# Reading a nanobody interface on Neisseria single-stranded DNA-binding protein

The target is the single-stranded DNA-binding protein of Neisseria, which protects exposed DNA during replication and repair. The site is a surface of strands and adjoining loops that mixes aromatic, aliphatic and charged side chains.

Target sequence: MPYLNRIEVMGNLGKDPELRYLANQTPVTTISLAYTEKWRDKATNEPRERIEWFTVVLYGKQAETVCRYMKKGDCLWVAGKMQSRRYGHHGVEKTVYEIIAGEMQIIHTKQQGETAAGLDYL

Starting nanobody: EVQLVESGGGLVQPGRSLTLSCAASGFTFRTSVMGWYRQAPGKQRELVALIDNGGAAYADSVKGRFTISRDNAKNSIYLQMNSLRPEDTALYYCAKMLPPYEATEDDDAEYWGQGTQVTVSS

A model of the two together, with the target as the first chain:
Amino acid sequence: MPYLNRIEVMGNLGKDPELRYLANQTPVTTISLAYTEKWRDKATNEPRERIEWFTVVLYGKQAETVCRYMKKGDCLWVAGKMQSRRYGHHGVEKTVYEIIAGEMQIIHTKQQGETAAGLDYL
Amino acid sequence: EVQLVESGGGLVQPGRSLTLSCAASGFTFRTSVMGWYRQAPGKQRELVALIDNGGAAYADSVKGRFTISRDNAKNSIYLQMNSLRPEDTALYYCAKMLPPYEATEDDDAEYWGQGTQVTVSS
């Protein structure tokens, strides 16, 4: 049976990545990726924006690379699959959704210019 | 290092209310899943409530009476306990939960506070 599960997002990191390791020593990191849409309100002509937050899990070399080179506010493109996880004990549970990254590209880092303070909302 | 400091416990009469607080430090609070557990004398510790940025989940025994909330600016979570009953008597623990990709089905907590005692008695 054919199947497809693919998601692509480009956005800005909401926090500095932290490198962690699974029990089998695989590097892993979780990032919050802010996707920002901007438009103008047709009725008032005022600028509007909407931010969607995506949780992205990166494994292995990609986790190491992101943690080494990226900070809050930096821009990352990811592609992967959307995955749900059940979290908590029976009776008190939540479903969380994560993008499991397969591909990534660092789009922009703020080495020379703007401080991360200008991106506090991300 | 991770620190979780609970407060707000005490002795109250049945039917009354208490609010528990937990101040957190040493980790990225805004993106963490947090919870409240309780342990009554002679019983196993049980999960009471979970909260992430998408909302909360509750044990059936407290649903409708307890409300978990979070304040990211203060790095704090709260448990509002209304209509308290003698069976709510327990040591209440604030917990930082494991990241979803590390969690197991039976125990999702990574760090615990020292606990705050709630006693509901005439």
């Amino acid at each position: 049976m054919p199947y497809l599960n693919r998601i692509e997002v480009m956005g800005n990191l909401g926090k500095d990545p932290e490198l962690r390791y699974l029990a089998n020593q695989t590097p892993v990191t979780t990032i919050s990726l802010a996707y920002t849409e901007k438009w103008r309100d047709k009725a008032t002509n005022e600028p509007r924006e909407r931010i969607e937050w995506f949780t992205v899990v990166l494994y292995g070399k990609q986790a190491e690379t992101v943690c080494r080179y990226m900070k809050k506010g930096d821009c990352l493109w990811v592609a992967g699959k959307m995955q749900s996880r059940r979290y908590g004990h029976h009776g008190v549970e939540k479903t969380v959704y994560e993008i499991i990254a397969g591909e990534m590209q660092i789009i922009h880092t703020k080495q020379q210019g703007e401080t991360a303070a200008g991106l506090d909302y991300l | 290092e991770v620190q979780l400091v609970e407060s707000g416990g005490g002795l109250v009469q049945p039917g009354r209310s208490l609010t528990l607080s937990c101040a957190a430090s040493g980790f990225t609070f805004r993106t963490s899943v947090m919870g409240w557990y309780r342990q009554a004398p002679g019983k196993q510790r049980e999960l009471v409530a979970l909260i992430d940025n998408g909302g909360a989940a509750y044990a059936d025994s407290v649903k409708g009476r307890f409300t978990i909330s979070r304040d990211n600016a203060k790095n704090s979570i709260y448990l509002q306990m209304n209509s308290l009953r003698p069976e709510d008597t327990a040591l209440y623990y604030c917990a930082k939960m494991l990241p979803p990709y590390e969690a197991t089905e039976d125990d999702d907590a990574e760090y615990w506070g020292q606990g705050t005692q709630v006693t509901v008695s005439s």

All structures and outcomes here are computed predictions, and none has been tested at the bench. Numbering runs sequentially along each chain, without an antibody scheme. Target residues are always introduced as such, and all others belong to the nanobody. Each variant is built on, and compared with, the best design so far.

## CDR1 and CDR3

The first variant is L98R+Y101W, both in CDR3. The starting design has no reliable placement on the target, so neither original residue has contacts to describe. The pair underperforms in silico. This variant cannot be placed reliably either, leaving no structural explanation.

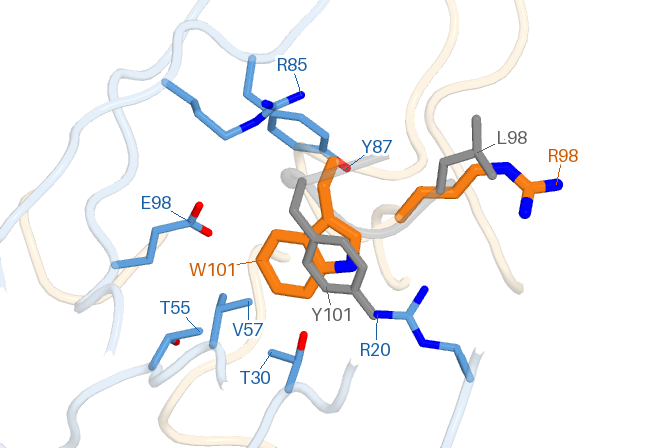
L98R and Y101W are shown near target R20, V57 and Y87, with old side chains gray, new ones orange and target residues blue. Here and below, any dashes link polar atoms that lie close in one sampled model; the text goes by what most predictions agree on, which may be fewer bonds.

T31F+D108Q changes CDR1 and CDR3 of the same unplaced starting design. It is a far better predicted binder and becomes the best design so far. F31 now lies against target G14, K15, S32 and W53, while Q108 rests on target G88 and H89 and hydrogen-bonds to that glycine's backbone. A phenyl ring beside a tryptophan and a lysine's hydrocarbon stem makes a plausible anchor, although the two mutations share the credit.

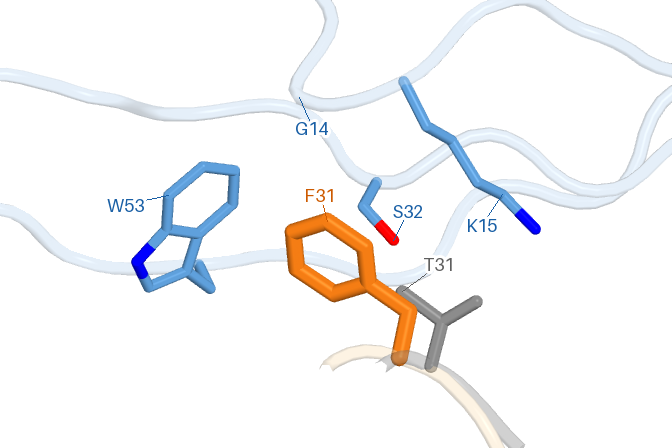
T31F is shown with target G14, K15, S32 and W53.

F31V+Y101E replaces that ring along with Y101, which contacts target V28 and V57 and hydrogen-bonds to target T30. The combination is predicted to be very harmful. The nanobody no longer settles into a dependable pose, possibly because two aromatic contact surfaces disappear at once.

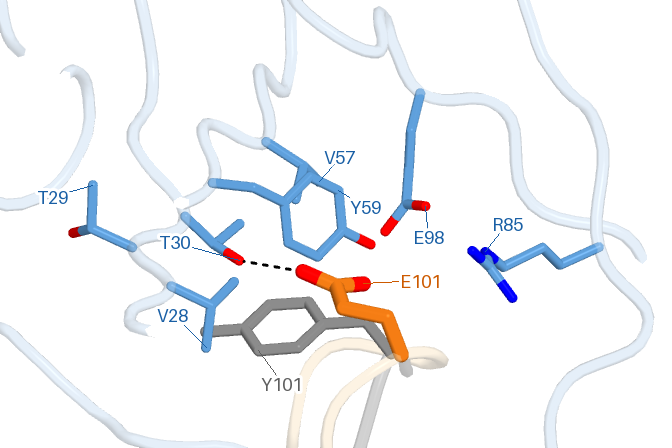
Y101E appears near target V28, T30, V57 and E98.

## Around target Y87

V33I+M97V alters a CDR1 residue and a CDR3 residue that both lean on target Y87. This variant is expected to be a much weaker binder. I33 keeps its contact, but V97 has no consistent partner. P100 also loses target V96, and Y101 trades target V57 for target R20. The shorter, branched residue at 97 may reshape CDR3.

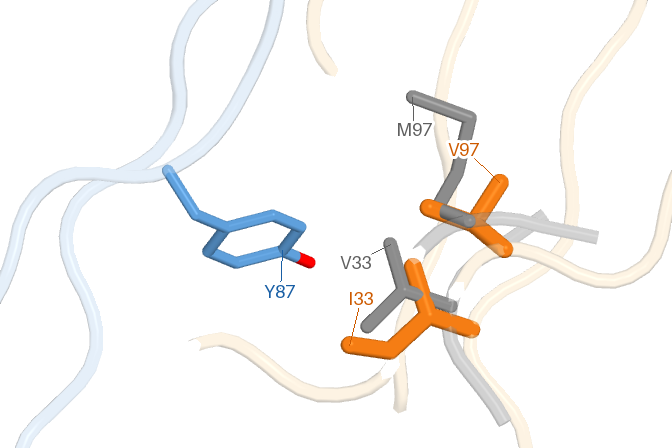
V33I and M97V are shown beside target Y87.

V33I+Y58L pairs the same mutation beside target Y87 with one in CDR2, where Y58 only grazes target G91 and V92. It outperforms in silico, and both mutations are carried forward. I33 and L58 keep the same partners, so contacts do not explain the gain. The result does point to M97V as the likelier problem in the previous variant.

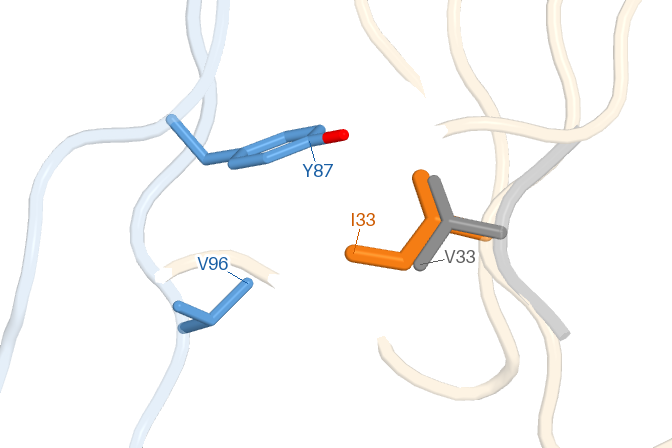
V33I is shown with target Y87 and V96.

In F31T+P100D, threonine replaces the ring beside target W53, and aspartate replaces a CDR3 proline resting on target Y87 and V96. The result is a far poorer predicted binder, with no trustworthy pose. Besides losing the ring, it puts a charge by a nonpolar patch and probably loosens CDR3.

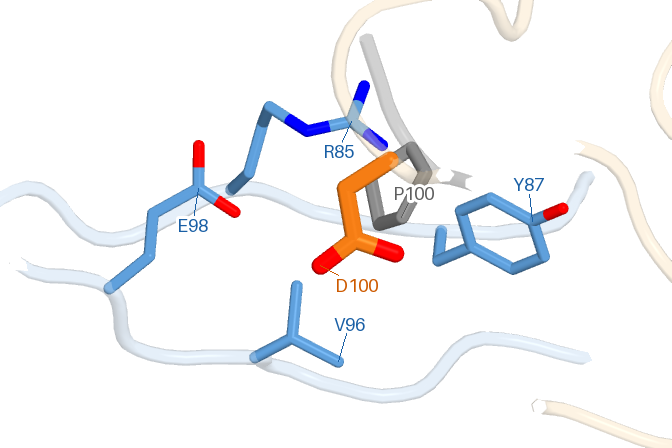
P100D appears among target R85, Y87, V96 and E98.

F31N+I33W+P100L changes those same two positions plus I33, another partner of target Y87. It underperforms badly in silico. No reliable placement emerges, so the lost ring, the added bulk at 33 and the lost proline all remain possible causes.

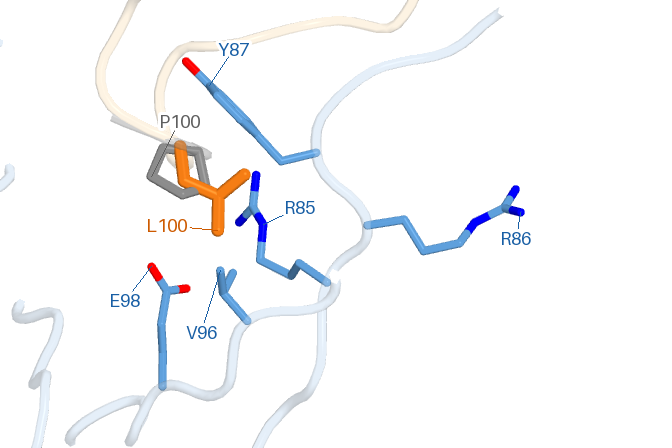
P100L is shown near target R85, Y87 and V96.

## CDR3 along the strands

P99Y+P100Q+Y101N rewrites three consecutive residues. P99 touches target R20, P100 sits on target Y87 and V96, and Y101 meets target V28, T30 and V57. The variant is expected to be a weaker binder.

New contacts are plentiful. Y99 lies against target T30, T55, R85 and E98, hydrogen-bonding to the glutamate. The Q100 backbone bonds to target R85, and N101 to target R20 and T30. However, E102 loses its salt bridge to target R20, T28 leaves target K15, and A103 leaves target Y87. The new hydrogen bonds may not repay those losses and the flexibility that comes from removing two prolines.

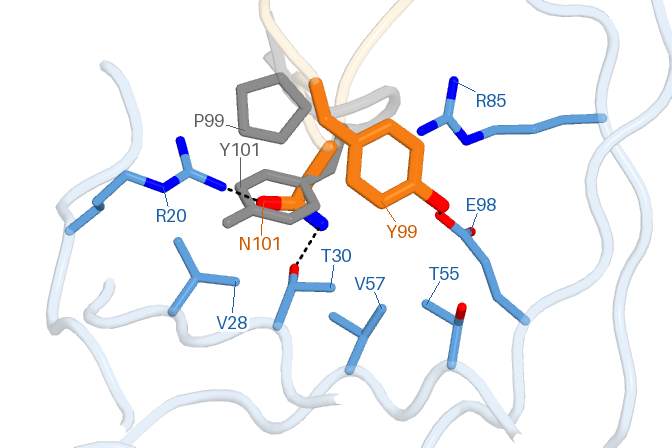
P99Y and Y101N are shown with target R20, T30, R85 and E98.

## CDR1, CDR2 and the target lysines

R30V+A56G changes two peripheral residues: R30 brushes target W53, and A56 brushes target K94. The pair is predicted to be harmful. V30 has no lasting contact, while G56 stays marginal and neighboring G55 gains a backbone hydrogen bond to target K94. Shorter reach at 30 or a floppier CDR2 could be responsible.

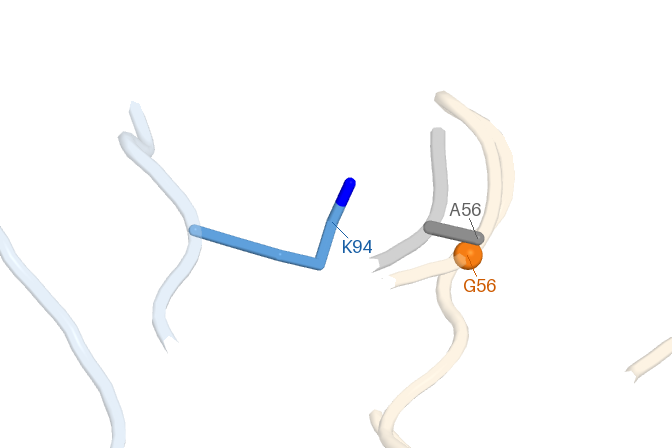
A56G is shown beside target K94.

F31V+G55D+L98W involves all three CDRs. F31 covers the patch around target W53, G55 skims target K94, and L98 makes a backbone hydrogen bond to target Y87. This is a much poorer predicted binder. W98 keeps the bond and D55 presses against the lysine, but V31 reaches only target S32 and W53. CDR3 contacts also shift, and Q108 loses its bond to target G88. Valine is probably too small to fill the ring's place.

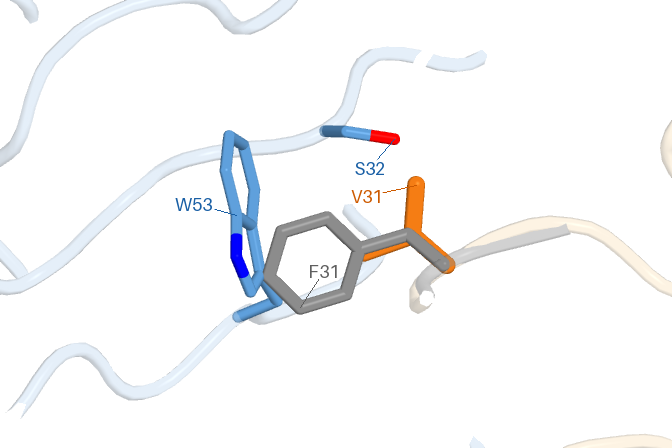
F31V is shown with target S32 and W53, with the old binder laid onto the new pose.

T28S+G55D removes a methyl group from T28, which touches target K15, and again replaces the glycine near target K94. It underperforms in silico. S28 retains its contact and D55 lies against target K94 without forming a salt bridge, so the contacts offer no clear cause.

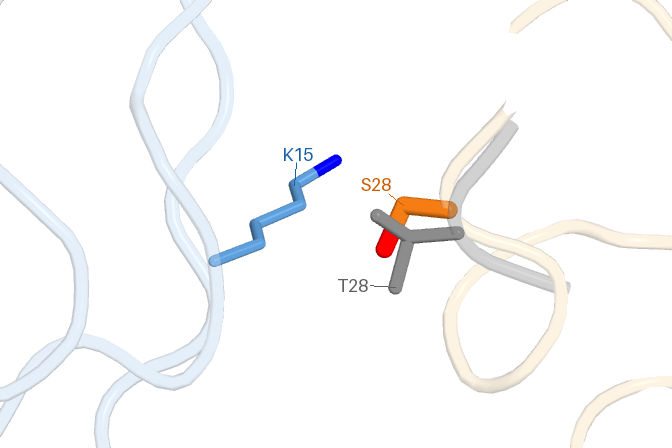
T28S appears next to target K15.

## From target W53 across to Y87

F31M+A103V exchanges the ring beside target W53 for a flexible chain and enlarges A103, which rests on target Y87. A much weaker binder is expected. M31 contacts target S32, W53, F54 and T55 but misses target G14 and K15, and V103 hardly reaches its tyrosine. Hydrophobicity alone seems insufficient at 31, though A103V may contribute.

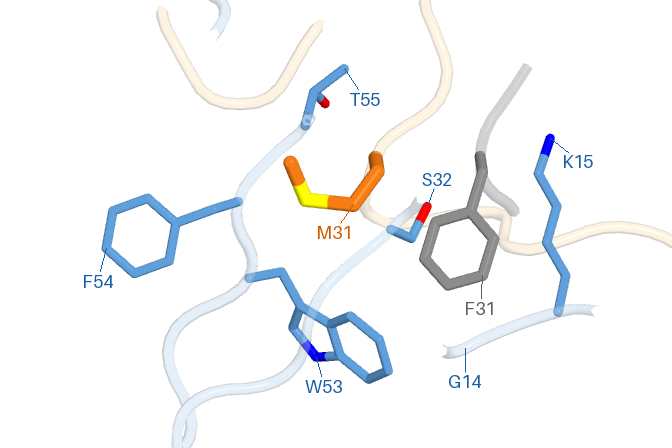
F31M is shown among target G14, K15, S32, W53, F54 and T55.

I33W+P100Q+A103V enlarges three residues that all touch target Y87, with P100 also on target V96. Together they are predicted to be very harmful. All three still contact the tyrosine, while W33 adds target K94 and V96 and Q100 adds a backbone bond to target R85. Yet Y101 loses its bond to target T30, and the nanobody's K96 approaches the like-charged target R20. The extra bulk may force a less favorable fit.

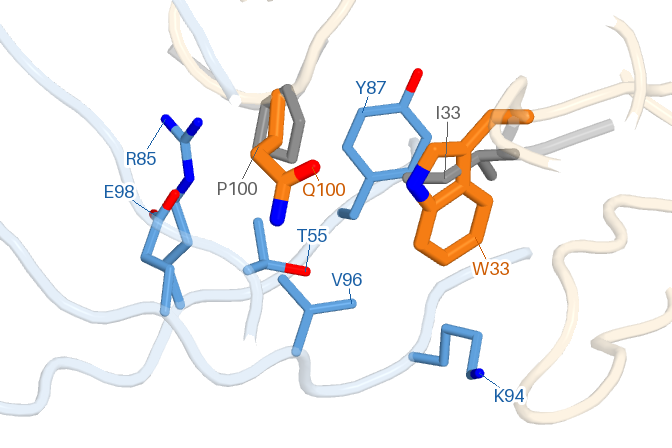
I33W and P100Q appear with target R85, Y87, K94 and V96.

G55D+Y101E puts acids in place of the glycine near target K94 and the tyrosine on target V28, T30 and V57. The pair is predicted to be harmless but brings no gain and is not kept. D55 now forms a salt bridge with target K94. E101 preserves the bond to target T30 and contact with target V57, although it sits near the negative target E98. These effects may cancel. The tyrosine looks replaceable, which casts suspicion on F31V in the earlier F31V+Y101E variant.

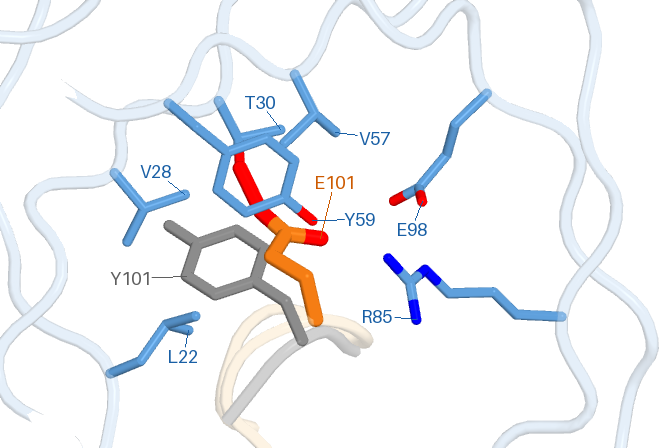
Y101E is shown with target V28, T30, V57 and E98.

F31T+L98P replaces the ring on target G14, K15, S32 and W53, and the leucine whose backbone bonds to target Y87. It is a poorer predicted binder. P98 preserves that bond, but T31 touches only target T30 and S32. Q108 leaves target G88, and K96 again nears target R20. Loss of the CDR1 anchor is a plausible contributor.

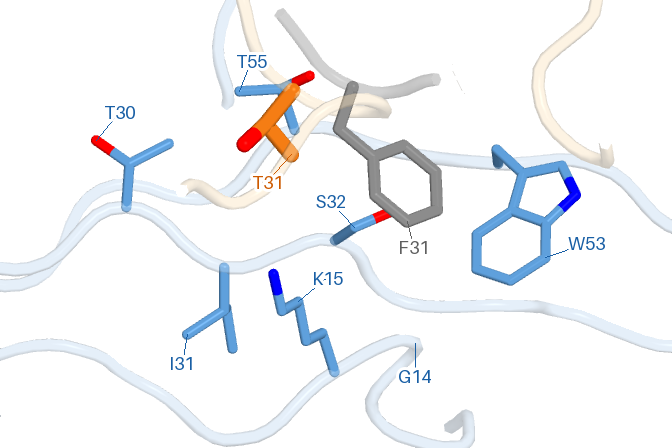
F31T appears near target K15, T30, S32 and W53.

I33Y+L98Y+Y101I places tyrosines at two positions that contact target Y87 and removes the one on target V28, T30 and V57. The variant is expected to be a stronger binder and becomes the best design so far.

Y33 stays on target Y87, which gains a hydrogen bond from D52. I101 nestles against target V57, Y59 and R85. Y98 gives up the backbone bond and only grazes target R20. P100 gains target R85, E102 takes over from P99 in packing against target R20, and A103 leaves target Y87. Better nonpolar fit at 101 and the new hydrogen bond could explain the gain, but no single mutation is isolated.

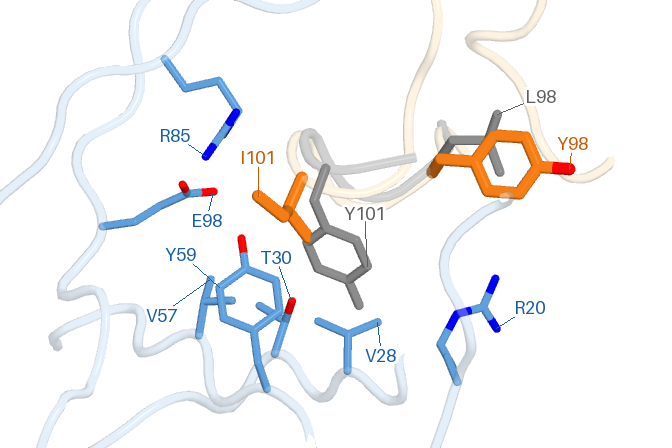
L98Y and Y101I are shown with target R20, V57, Y59 and R85.

Y33L+A57F+I101N changes Y33 on target Y87, A57 on target K94, and I101 on target V57, Y59 and R85. It underperforms severely in silico and cannot be placed with confidence. Losing the ring at 33, crowding CDR2 and putting a short polar group at 101 might each play a part.

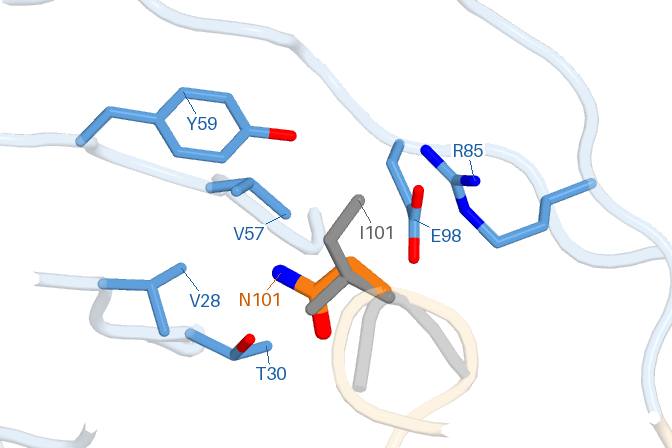
I101N is shown near target V57, Y59 and R85, with the variant laid onto the earlier design's pose.

F31M+G54N+Q108P alters the ring beside target W53, a glycine just reaching target K94, and the glutamine on target G88 and H89. The set is predicted to be very harmful. M31 keeps only target S32 and W53, and N54 finds no stable partner. P108 touches target H89 but, lacking a donor, makes no bond to target G88. D52 also loses its bond to target Y87. Weakening several attachment points together probably accounts for the drop.

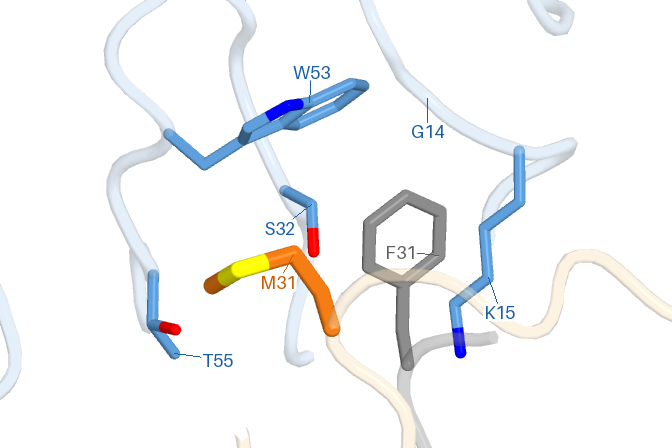
F31M appears with target G14, K15, S32, W53 and T55.

## The whole interface

The best design overall carries T31F+V33Y+Y58L+L98Y+Y101I+D108Q. It is a far better predicted binder than the start, with a confidently modelled interface.

Final sequence: EVQLVESGGGLVQPGRSLTLSCAASGFTFRFSYMGWYRQAPGKQRELVALIDNGGAALADSVKGRFTISRDNAKNSIYLQMNSLRPEDTALYYCAKMYPPIEATEDDQAEYWGQGTQVTVSS

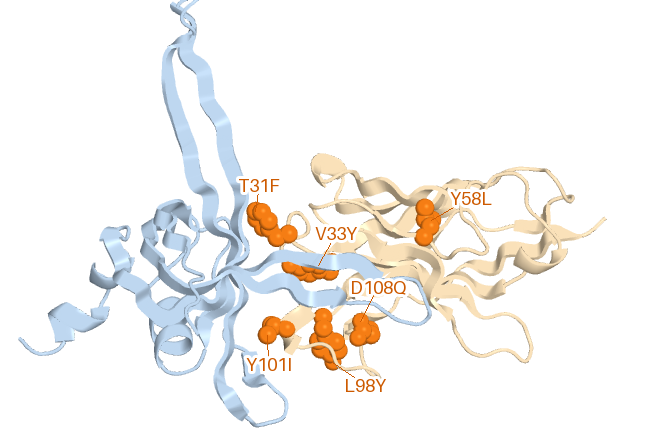
The whole complex is shown with the target pale blue, the binder pale orange and side chains that differ from the start as orange spheres.

The predictions most consistently favor phenylalanine at 31, spanning target G14, K15, S32 and W53. Every variant replacing it with valine, threonine, asparagine or methionine fares worse, although each carries other mutations too. Around target Y87, they favor packing from Y33, L50 and P100, plus a hydrogen bond from D52. Position 101 is more permissive, with isoleucine against target V57 and Y59 in the best design.

At the edges, the favored design has a hydrogen-bond donor, Q108, at the target G88 backbone, and framework Y37 and L47 against target H89. Acids meet the basic residues: D52 pairs with target K94, and E102 and E110 with target R20.

The predictions argue against combinations that shrink 31 or 97, replace P100, or put tryptophan at 33. They also favor preserving the existing fit over simply adding contacts, since several variants gain hydrogen bonds and still come out as poorer predicted binders.